User: What surface of this GIY-YIG domain-containing protein from Pseudomonadota does the nanobody cover?

Target: MGIERIYFVYLLASRPFGTLYVGVTNDLIARSYDHRTGAIPGFTKKYGVHRLVWFEQHSSIETAMLREKRIKRWRREWKFNLIENTNRHWEDYYPRLLEAGWFAVRDSVGR

Starting nanobody: QVQLQESGGGLVQAGDSLRLSCAASGRLFEILVIGWFRQAPGKEREFVAASGDSTDYADSVKGRFTISRNNAKNTVYLQMNSLKPEDTAVYYCVATFGGPDYFRDIGTITKYWGQGTQVTVSS

This is the structural model for those sequences.
Amino acid sequence: MGIERIYFVYLLASRPFGTLYVGVTNDLIARSYDHRTGAIPGFTKKYGVHRLVWFEQHSSIETAMLREKRIKRWRREWKFNLIENTNRHWEDYYPRLLEAGWFAVRDSVGR
Amino acid sequence: QVQLQESGGGLVQAGDSLRLSCAASGRLFEILVIGWFRQAPGKEREFVAASGDSTDYADSVKGRFTISRNNAKNTVYLQMNSLKPEDTAVYYCVATFGGPDYFRDIGTITKYWGQGTQVTVSS
């Protein structure tokens, strides 16, 4: 059978109330790892924006991309409110995702 | 995976109170927005309440229903007071990863659904 499609819109932060980055991915753990290790050149590497502070699960790339585009244009205060609604203390979610493992849809169809 | 198990449904009289519980499995409970939808016979599923750091309610239940959560027990509760026959429905516990602003919208973000618990309010 086919693999259920999973997409994530996510926010990275340098620190609470710090510099923010909005992205979309189909593999949240791998993408977060790449940001944290500096494997992705550009903004997040340059400014140390690595803490995964918010994410949202979508089953459609279209809705995920539209959501990302909208959030990118939001004022910083609105992005802070979005984060704090579910993550009041700006916890870095990456370690929890590693322990859970179930967000990484790499290849569940046998190799 | 998010697994949700509702309990607490039953048959009550109009004016009575009932408390629904939703136990969620997994290590990510505290990240989830968890809430309730309901479906009356012959009708579409409708939003009832959501709990994140802030709470949200459908207009039809404001002031009568209260959502709360106990992170130590990985459980969300829906306290339903002053029940009316119109509240008769199957109540579903629902969980999402993401901002609560899309929780009300049944189709936009991925939702994890419980099996449902029947609430029947007789006049």

Reply: It covers a strand and the helices around it. CDR3 pairs with the target's strand at Phe55 to Gln57 and reaches Arg67, CDR1 lies against the target's Arg96 and Trp102, and CDR2 meets the target's Asn85. Numbering is sequential along each chain, not by an antibody scheme. All structures and binding outcomes here come from prediction rather than measurement.

User: With the starting nanobody as the reference, what does D53M+G98T do?

Reply: Predicted affinity falls sharply, and no reliable binding pose emerges. In the reference, Asp53 in CDR2 makes a backbone hydrogen bond with the target's Asn85, and Gly98 in CDR3 makes one with the target's Phe55. A branched threonine may crowd that strand pairing, but either replacement could be responsible.

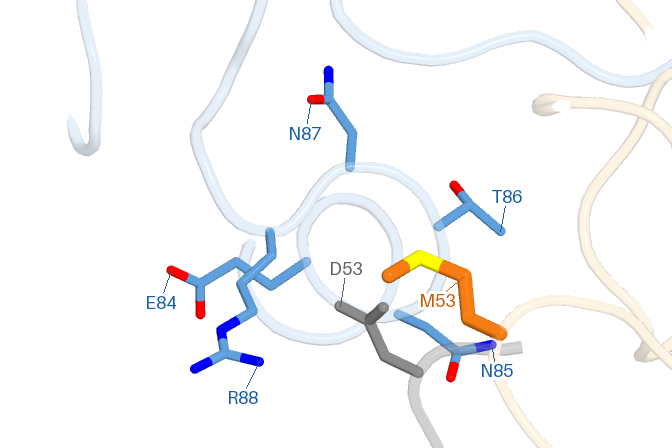
D53M beside the target's Glu84 to Arg88, with the old side chain gray, the new one orange and target residues blue. Dashes in these pictures mark polar contacts in a single prediction; the description keeps to bonds found in a majority of the models.

User: What about D53R+P100L?

Reply: The modelled interface improves, making this design the reference. Arg53 keeps the backbone pairing with the target's Asn85, adds another hydrogen bond to it, and lies against the target's Arg88 despite their like charges. The binder's Ser54 also bonds to Asn85 through its backbone, while Leu100 in CDR3 only grazes Asn85, where proline rested. A firmer CDR2 hold may explain the gain, though neither replacement is tested alone.

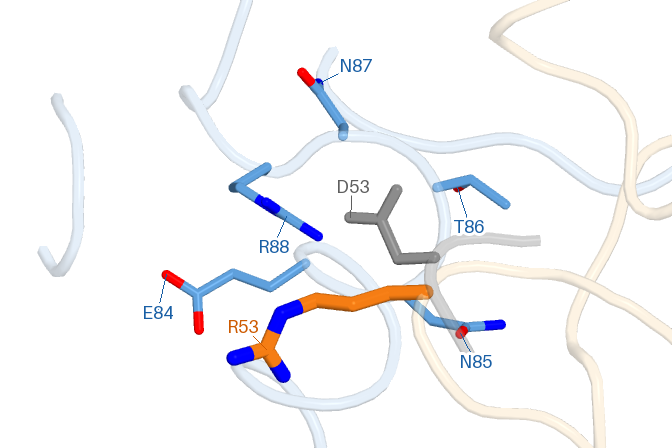
D53R near the target's Glu84, Asn85 and Arg88.

User: And S54H+G98E?

Reply: The modelled interface deteriorates badly, leaving no dependable pose. Ser54 hydrogen-bonds to the target's Asn85, and Gly98 skims the target's strand. Glutamate would bring bulk and negative charge close to the target's Glu56, although the larger histidine could also interfere.

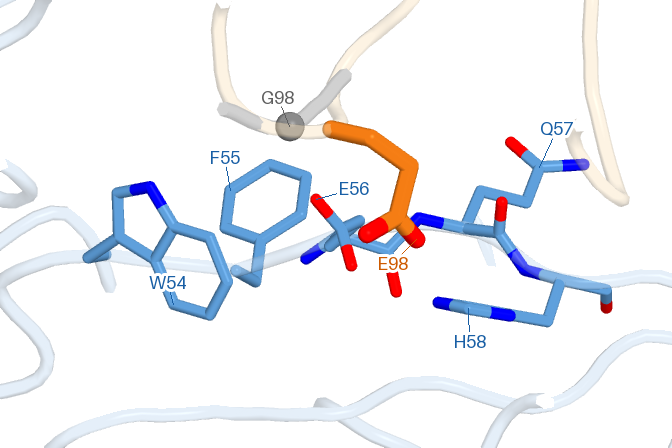
G98E laid onto the reference pose, by the target's Trp54 to His58.

User: How does S54V+D101Q fare?

Reply: Predicted affinity drops steeply, and the pose becomes uncertain. Asp101 in CDR3 forms a salt bridge with the target's Arg67, which neutral glutamine cannot reproduce. Valine also puts a nonpolar branch beside the target's Asn85, so the cause is ambiguous.

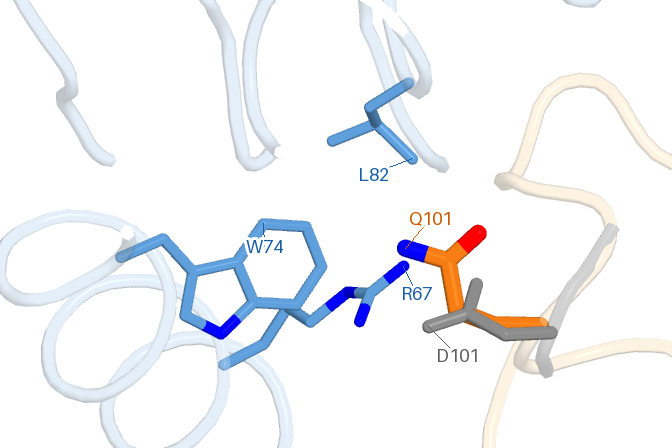
D101Q laid onto the reference pose, near the target's Arg67, Trp74 and Leu82.

User: What happens with R27H+D101S?

Reply: There is a large fall in predicted affinity, with no convincing pose. Arg27 in CDR1 hydrogen-bonds to the target's Arg96 and to the backbone of Glu99, which the shorter histidine may not reach. Serine meanwhile removes the charge that pairs with the target's Arg67.

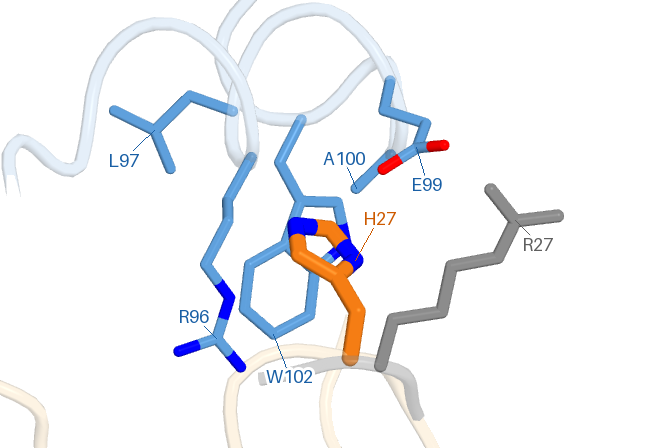
R27H laid onto the reference pose, near the target's Arg96, Glu99 and Ala100.

User: And I31V+D101S?

Reply: The modelled interface deteriorates severely, again without a trustworthy pose. Ile31 in CDR1 rests on the target's Phe55, Tyr93 and Arg96, and valine offers one carbon less to fill that space. Every design so far lacking Asp101 fares poorly, which suggests its salt bridge matters, but each carries another replacement.

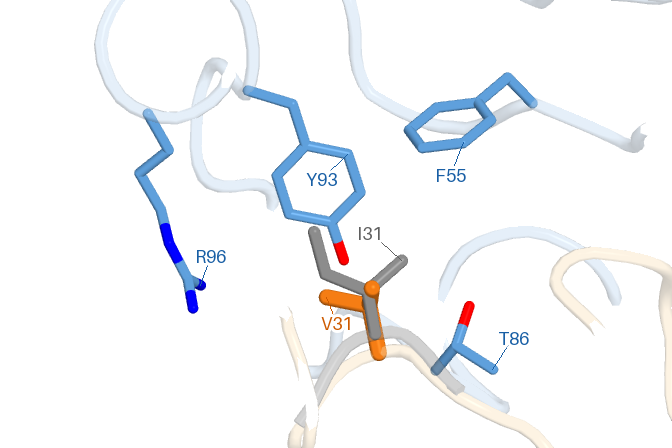
I31V laid onto the reference pose, near the target's Phe55, Tyr93 and Arg96.

User: What does Y102E do?

Reply: Predicted affinity falls a long way, and no pose is well supported. The binder's Tyr102, in CDR3, lies against the target's Arg67. Glutamate might seem a natural partner for arginine, but it gives up the broad ring and adds negative charge near the binder's Asp101 and the target's Glu56.

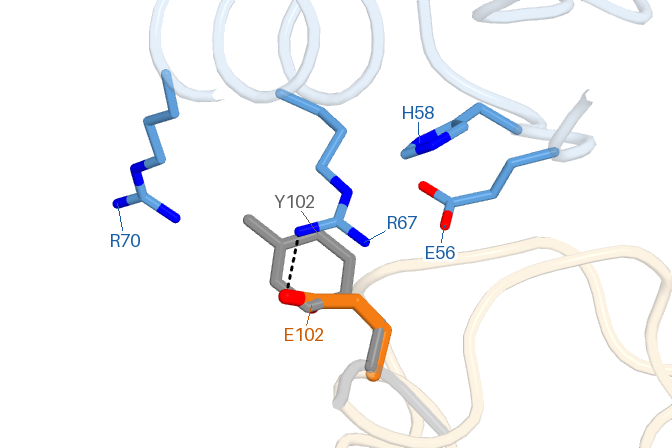
Y102E among the target's Glu56, His58, Arg67 and Arg70.

User: How about L28S+G98P?

Reply: The modelled interface deteriorates greatly, and the binder has no settled pose. Leu28 in CDR1 nestles against the target's Leu97 and Trp102, a nonpolar patch that serine would cover poorly. Proline at 98 restricts the backbone beside the target's strand and lacks an amide hydrogen. Either could be costly.

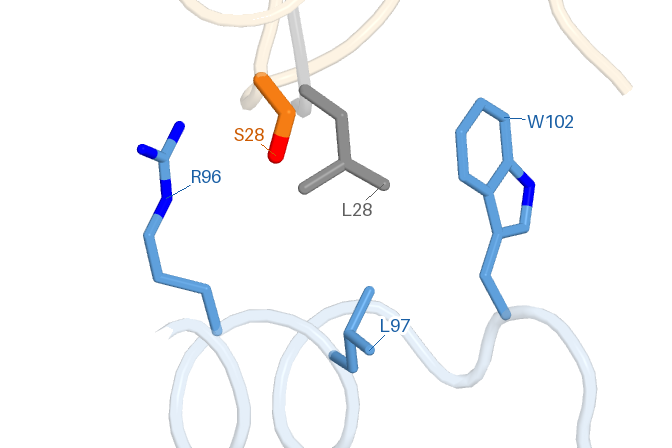
L28S laid onto the reference pose, by the target's Arg96, Leu97 and Trp102.

User: What comes of Y102F?

Reply: Predicted affinity falls sharply. Phenylalanine still lies against the target's Arg67. Elsewhere, the binder's Ser54 loses its backbone bond to the target's Asn85, while Arg27 gains contact with the target's Glu99. These shifts hardly explain so large a loss, but with Y102E the result suggests that both ring and hydroxyl matter.

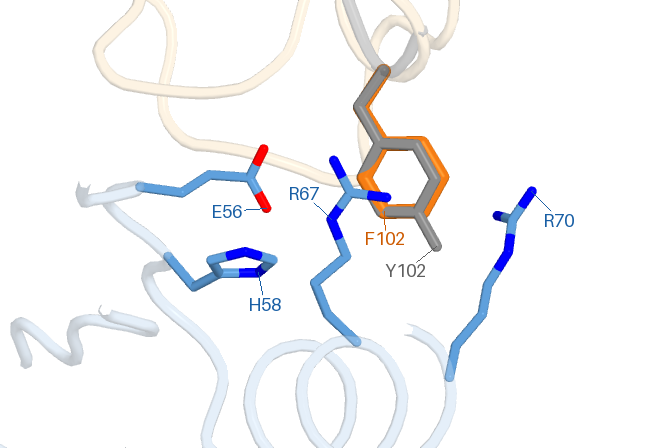
Y102F among the target's Glu56, His58, Arg67 and Arg70.

User: And L28R+G99Y?

Reply: The modelled interface suffers a major deterioration, with no credible pose. Arginine brings charge to the target's nonpolar Leu97 and Trp102. Tyrosine adds a large ring where Gly99 in CDR3 bonds through its backbone to the target's Glu56. Their effects cannot be separated.

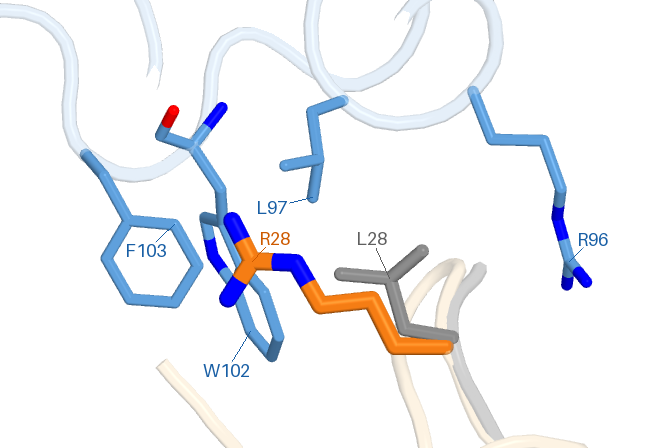
L28R laid onto the reference pose, by the target's Arg96, Leu97, Trp102 and Phe103.

User: What is the effect of F97Y?

Reply: Predicted affinity drops heavily. Like Phe97, this CDR3 tyrosine touches the target's Phe55 and Trp102 and pairs with the backbone of Gln57. However, it loses the target's Phe103, and the binder's Leu28 loses the target's Leu97. The hydroxyl probably fits poorly in this nonpolar cluster.

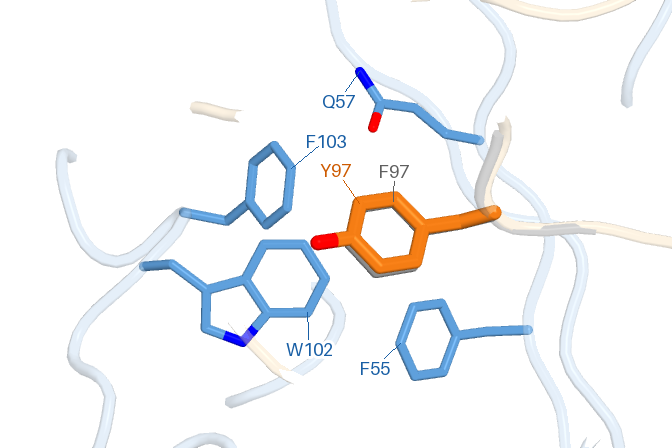
F97Y among the target's Phe55, Gln57, Trp102 and Phe103.

User: What about T110I?

Reply: Predicted affinity rises, and this design becomes the reference. Thr110 in CDR3 hydrogen-bonds to the backbone of the target's Ser59. Isoleucine gives that up but keeps the backbone pairing with the target's Gln57 and spreads across Ile6, Gln57, His58 and Ser59. The binder's Phe97 also gains contact with Gln57. Broader packing seems to outweigh the lost bond.

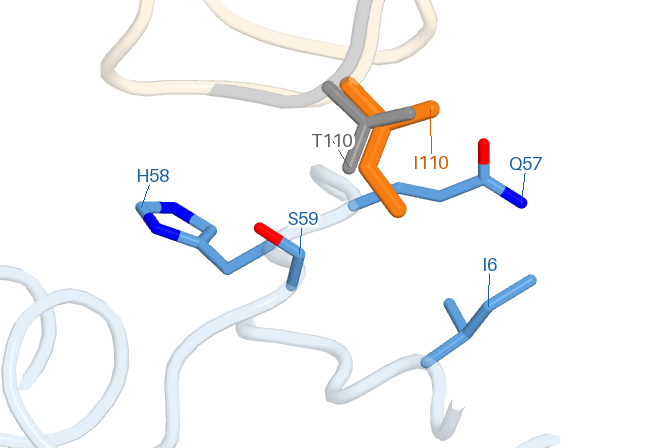
T110I against the target's Ile6, Gln57, His58 and Ser59.

User: How does F97Y+I109V compare?

Reply: The modelled interface deteriorates markedly. Tyr97 retains the phenylalanine's contacts, and Val109 in CDR3 touches the target's Glu56 and His58 as isoleucine does. The binder even gains contacts, from Leu28 to the target's Arg96 and from Tyr102 to the target's Arg70. None of this explains the loss, but F97Y's result alone makes it the likelier cause.

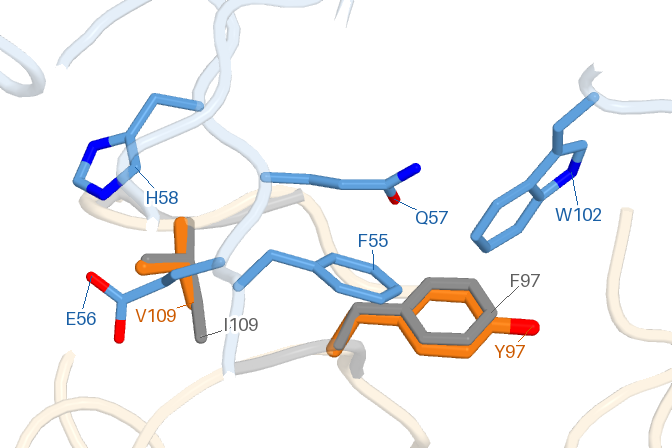
F97Y+I109V beside the target's Phe55 to His58 and Trp102.

User: And G52Q+R53S?

Reply: Predicted affinity is about level, so the reference stays. In CDR2, Gln52 reaches the target's Thr86, whereas glycine only brushes Asn85. Ser53 bonds to Asn85's backbone but gives up arginine's wider contacts. The binder's Leu28 and Ile31 gain contact with the target's Arg96, while Phe97 and Gly99 lose their hydrogen bonds to the target's strand. Gains and losses may cancel.

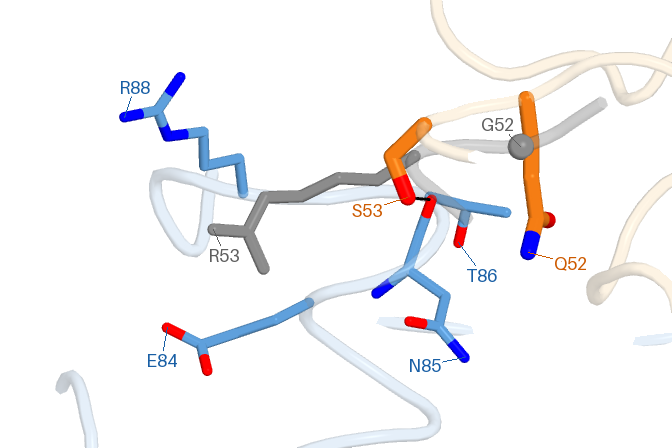
G52Q+R53S near the target's Glu84, Asn85, Thr86 and Arg88.

User: What does I106R+I109V do?

Reply: The modelled interface is essentially unchanged, and the reference stands. Position 106 in CDR3 has no lasting target contact with either side chain, and Val109 still touches the target's Glu56 and His58. That fits a pair of tolerated replacements.

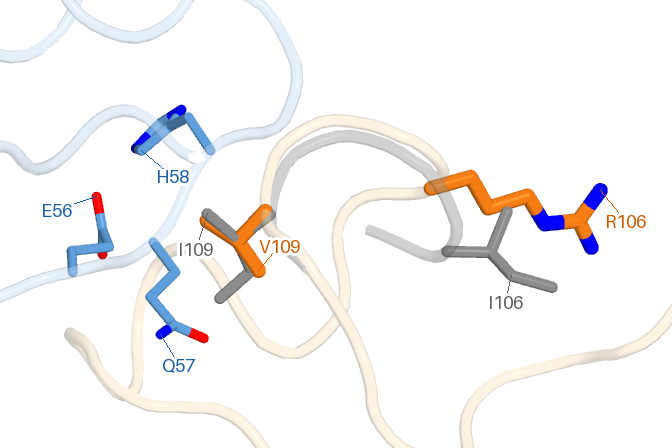
I106R+I109V with the target's Glu56, Gln57 and His58.

User: How about T96I+I109V?

Reply: The modelled interface improves, and this design takes over as the reference. Neither threonine nor isoleucine at 96 in CDR3 steadily touches the target, and Val109 keeps the target's Glu56 but loses His58. The binder's Tyr102 gains a hydrogen bond to the target's Arg70, and Thr108 meets the target's Thr63. Ile96 may help shape the loop, but it is never tested without Val109.

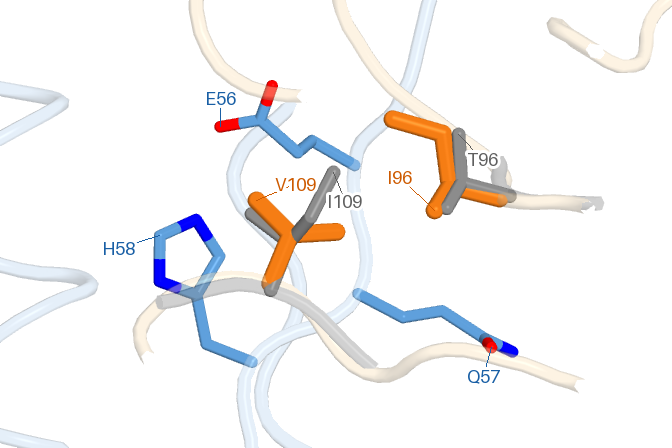
T96I+I109V with the target's Glu56, Gln57 and His58.

User: And F97R+L100Q?

Reply: Predicted affinity plunges, and no reliable pose remains. Arginine puts a charge where Phe97 fits against the target's Phe55, Gln57 and Trp102, while glutamine replaces a leucine now resting on the target's Asn85. Position 97 is the stronger suspect, given F97Y, though the pair leaves this open.

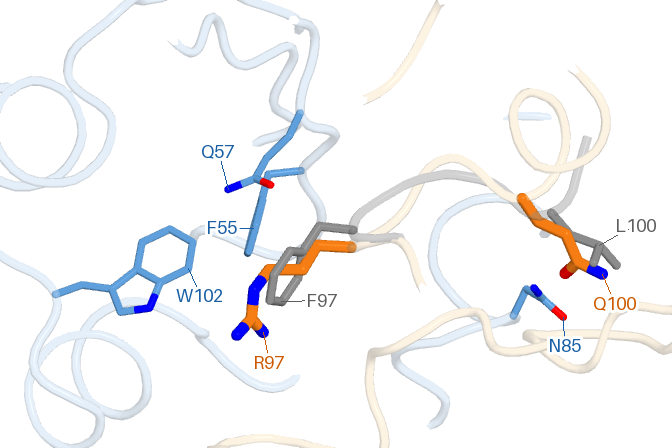
F97R+L100Q laid onto the reference pose, near the target's Phe55, Gln57, Asn85 and Trp102.

User: What happens with G99N?

Reply: The modelled interface deteriorates substantially. Asn99 keeps the backbone bond to the target's Glu56, touches Leu82 and hydrogen-bonds to Asn85. Yet the binder's Gly98 loses its pairing with the target's Phe55, Ser54 loses its bond to Asn85, and Leu100 leaves Asn85. The added side chain appears to displace its neighbours.

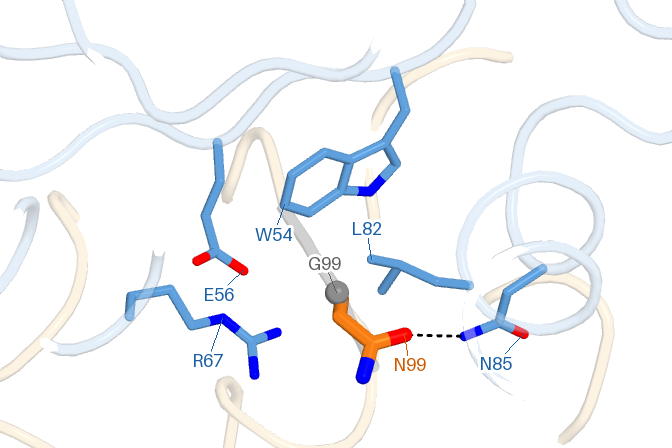
G99N among the target's Trp54, Glu56, Arg67, Leu82 and Asn85.

User: Which design is best overall?

Reply: It carries D53R+T96I+P100L+I109V+T110I, with a confidently modelled interface and predicted affinity far above the start.

Sequence: QVQLQESGGGLVQAGDSLRLSCAASGRLFEILVIGWFRQAPGKEREFVAASGRSTDYADSVKGRFTISRNNAKNTVYLQMNSLKPEDTAVYYCVAIFGGLDYFRDIGTVIKYWGQGTQVTVSS

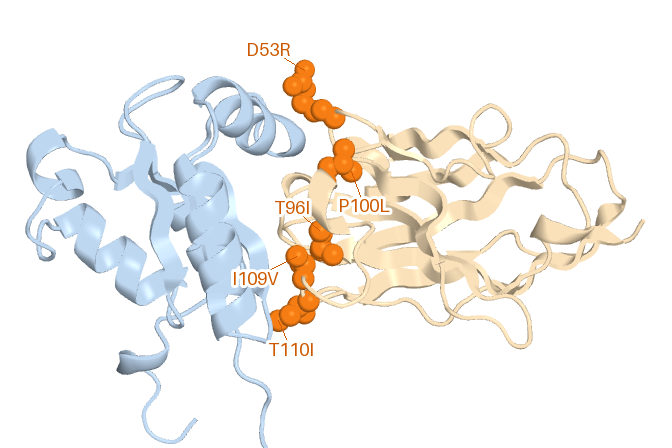
The final complex, with the target pale blue, the binder pale orange and side chains that differ from the start as orange spheres.

User: What does this target want from a binder?

Reply: The predictions favor backbone hydrogen bonds along the target's Phe55 to Gln57, made by binder residues 97 to 99 and 110. Glycine suits 99 and probably 98, although 98 is never changed alone.

They also favor nonpolar side chains on both flanks: Phe97, Leu28 and Ile31 over the patch formed by the target's Phe55, Tyr93, Leu97 and Trp102, and Ile110 against the target's Ile6 and His58. The evidence is most direct at 97 and 110.

The target's Arg67 and Arg70 suit the binder's Tyr102, with both ring and hydroxyl, and Arg67 probably wants the charge of Asp101. The binder's Arg27 and Glu30 add polar links to the target's Glu99 and Arg96. CDR2 holds the target's Asn85 largely through backbone bonds, with some apparent freedom at 52 and 53.

The predictions disfavor a hydroxyl or charge at 97, side chains at 98 and 99, and losing Asp101 or Tyr102, with the cases for 98, 101 and charge at 97 resting on paired replacements.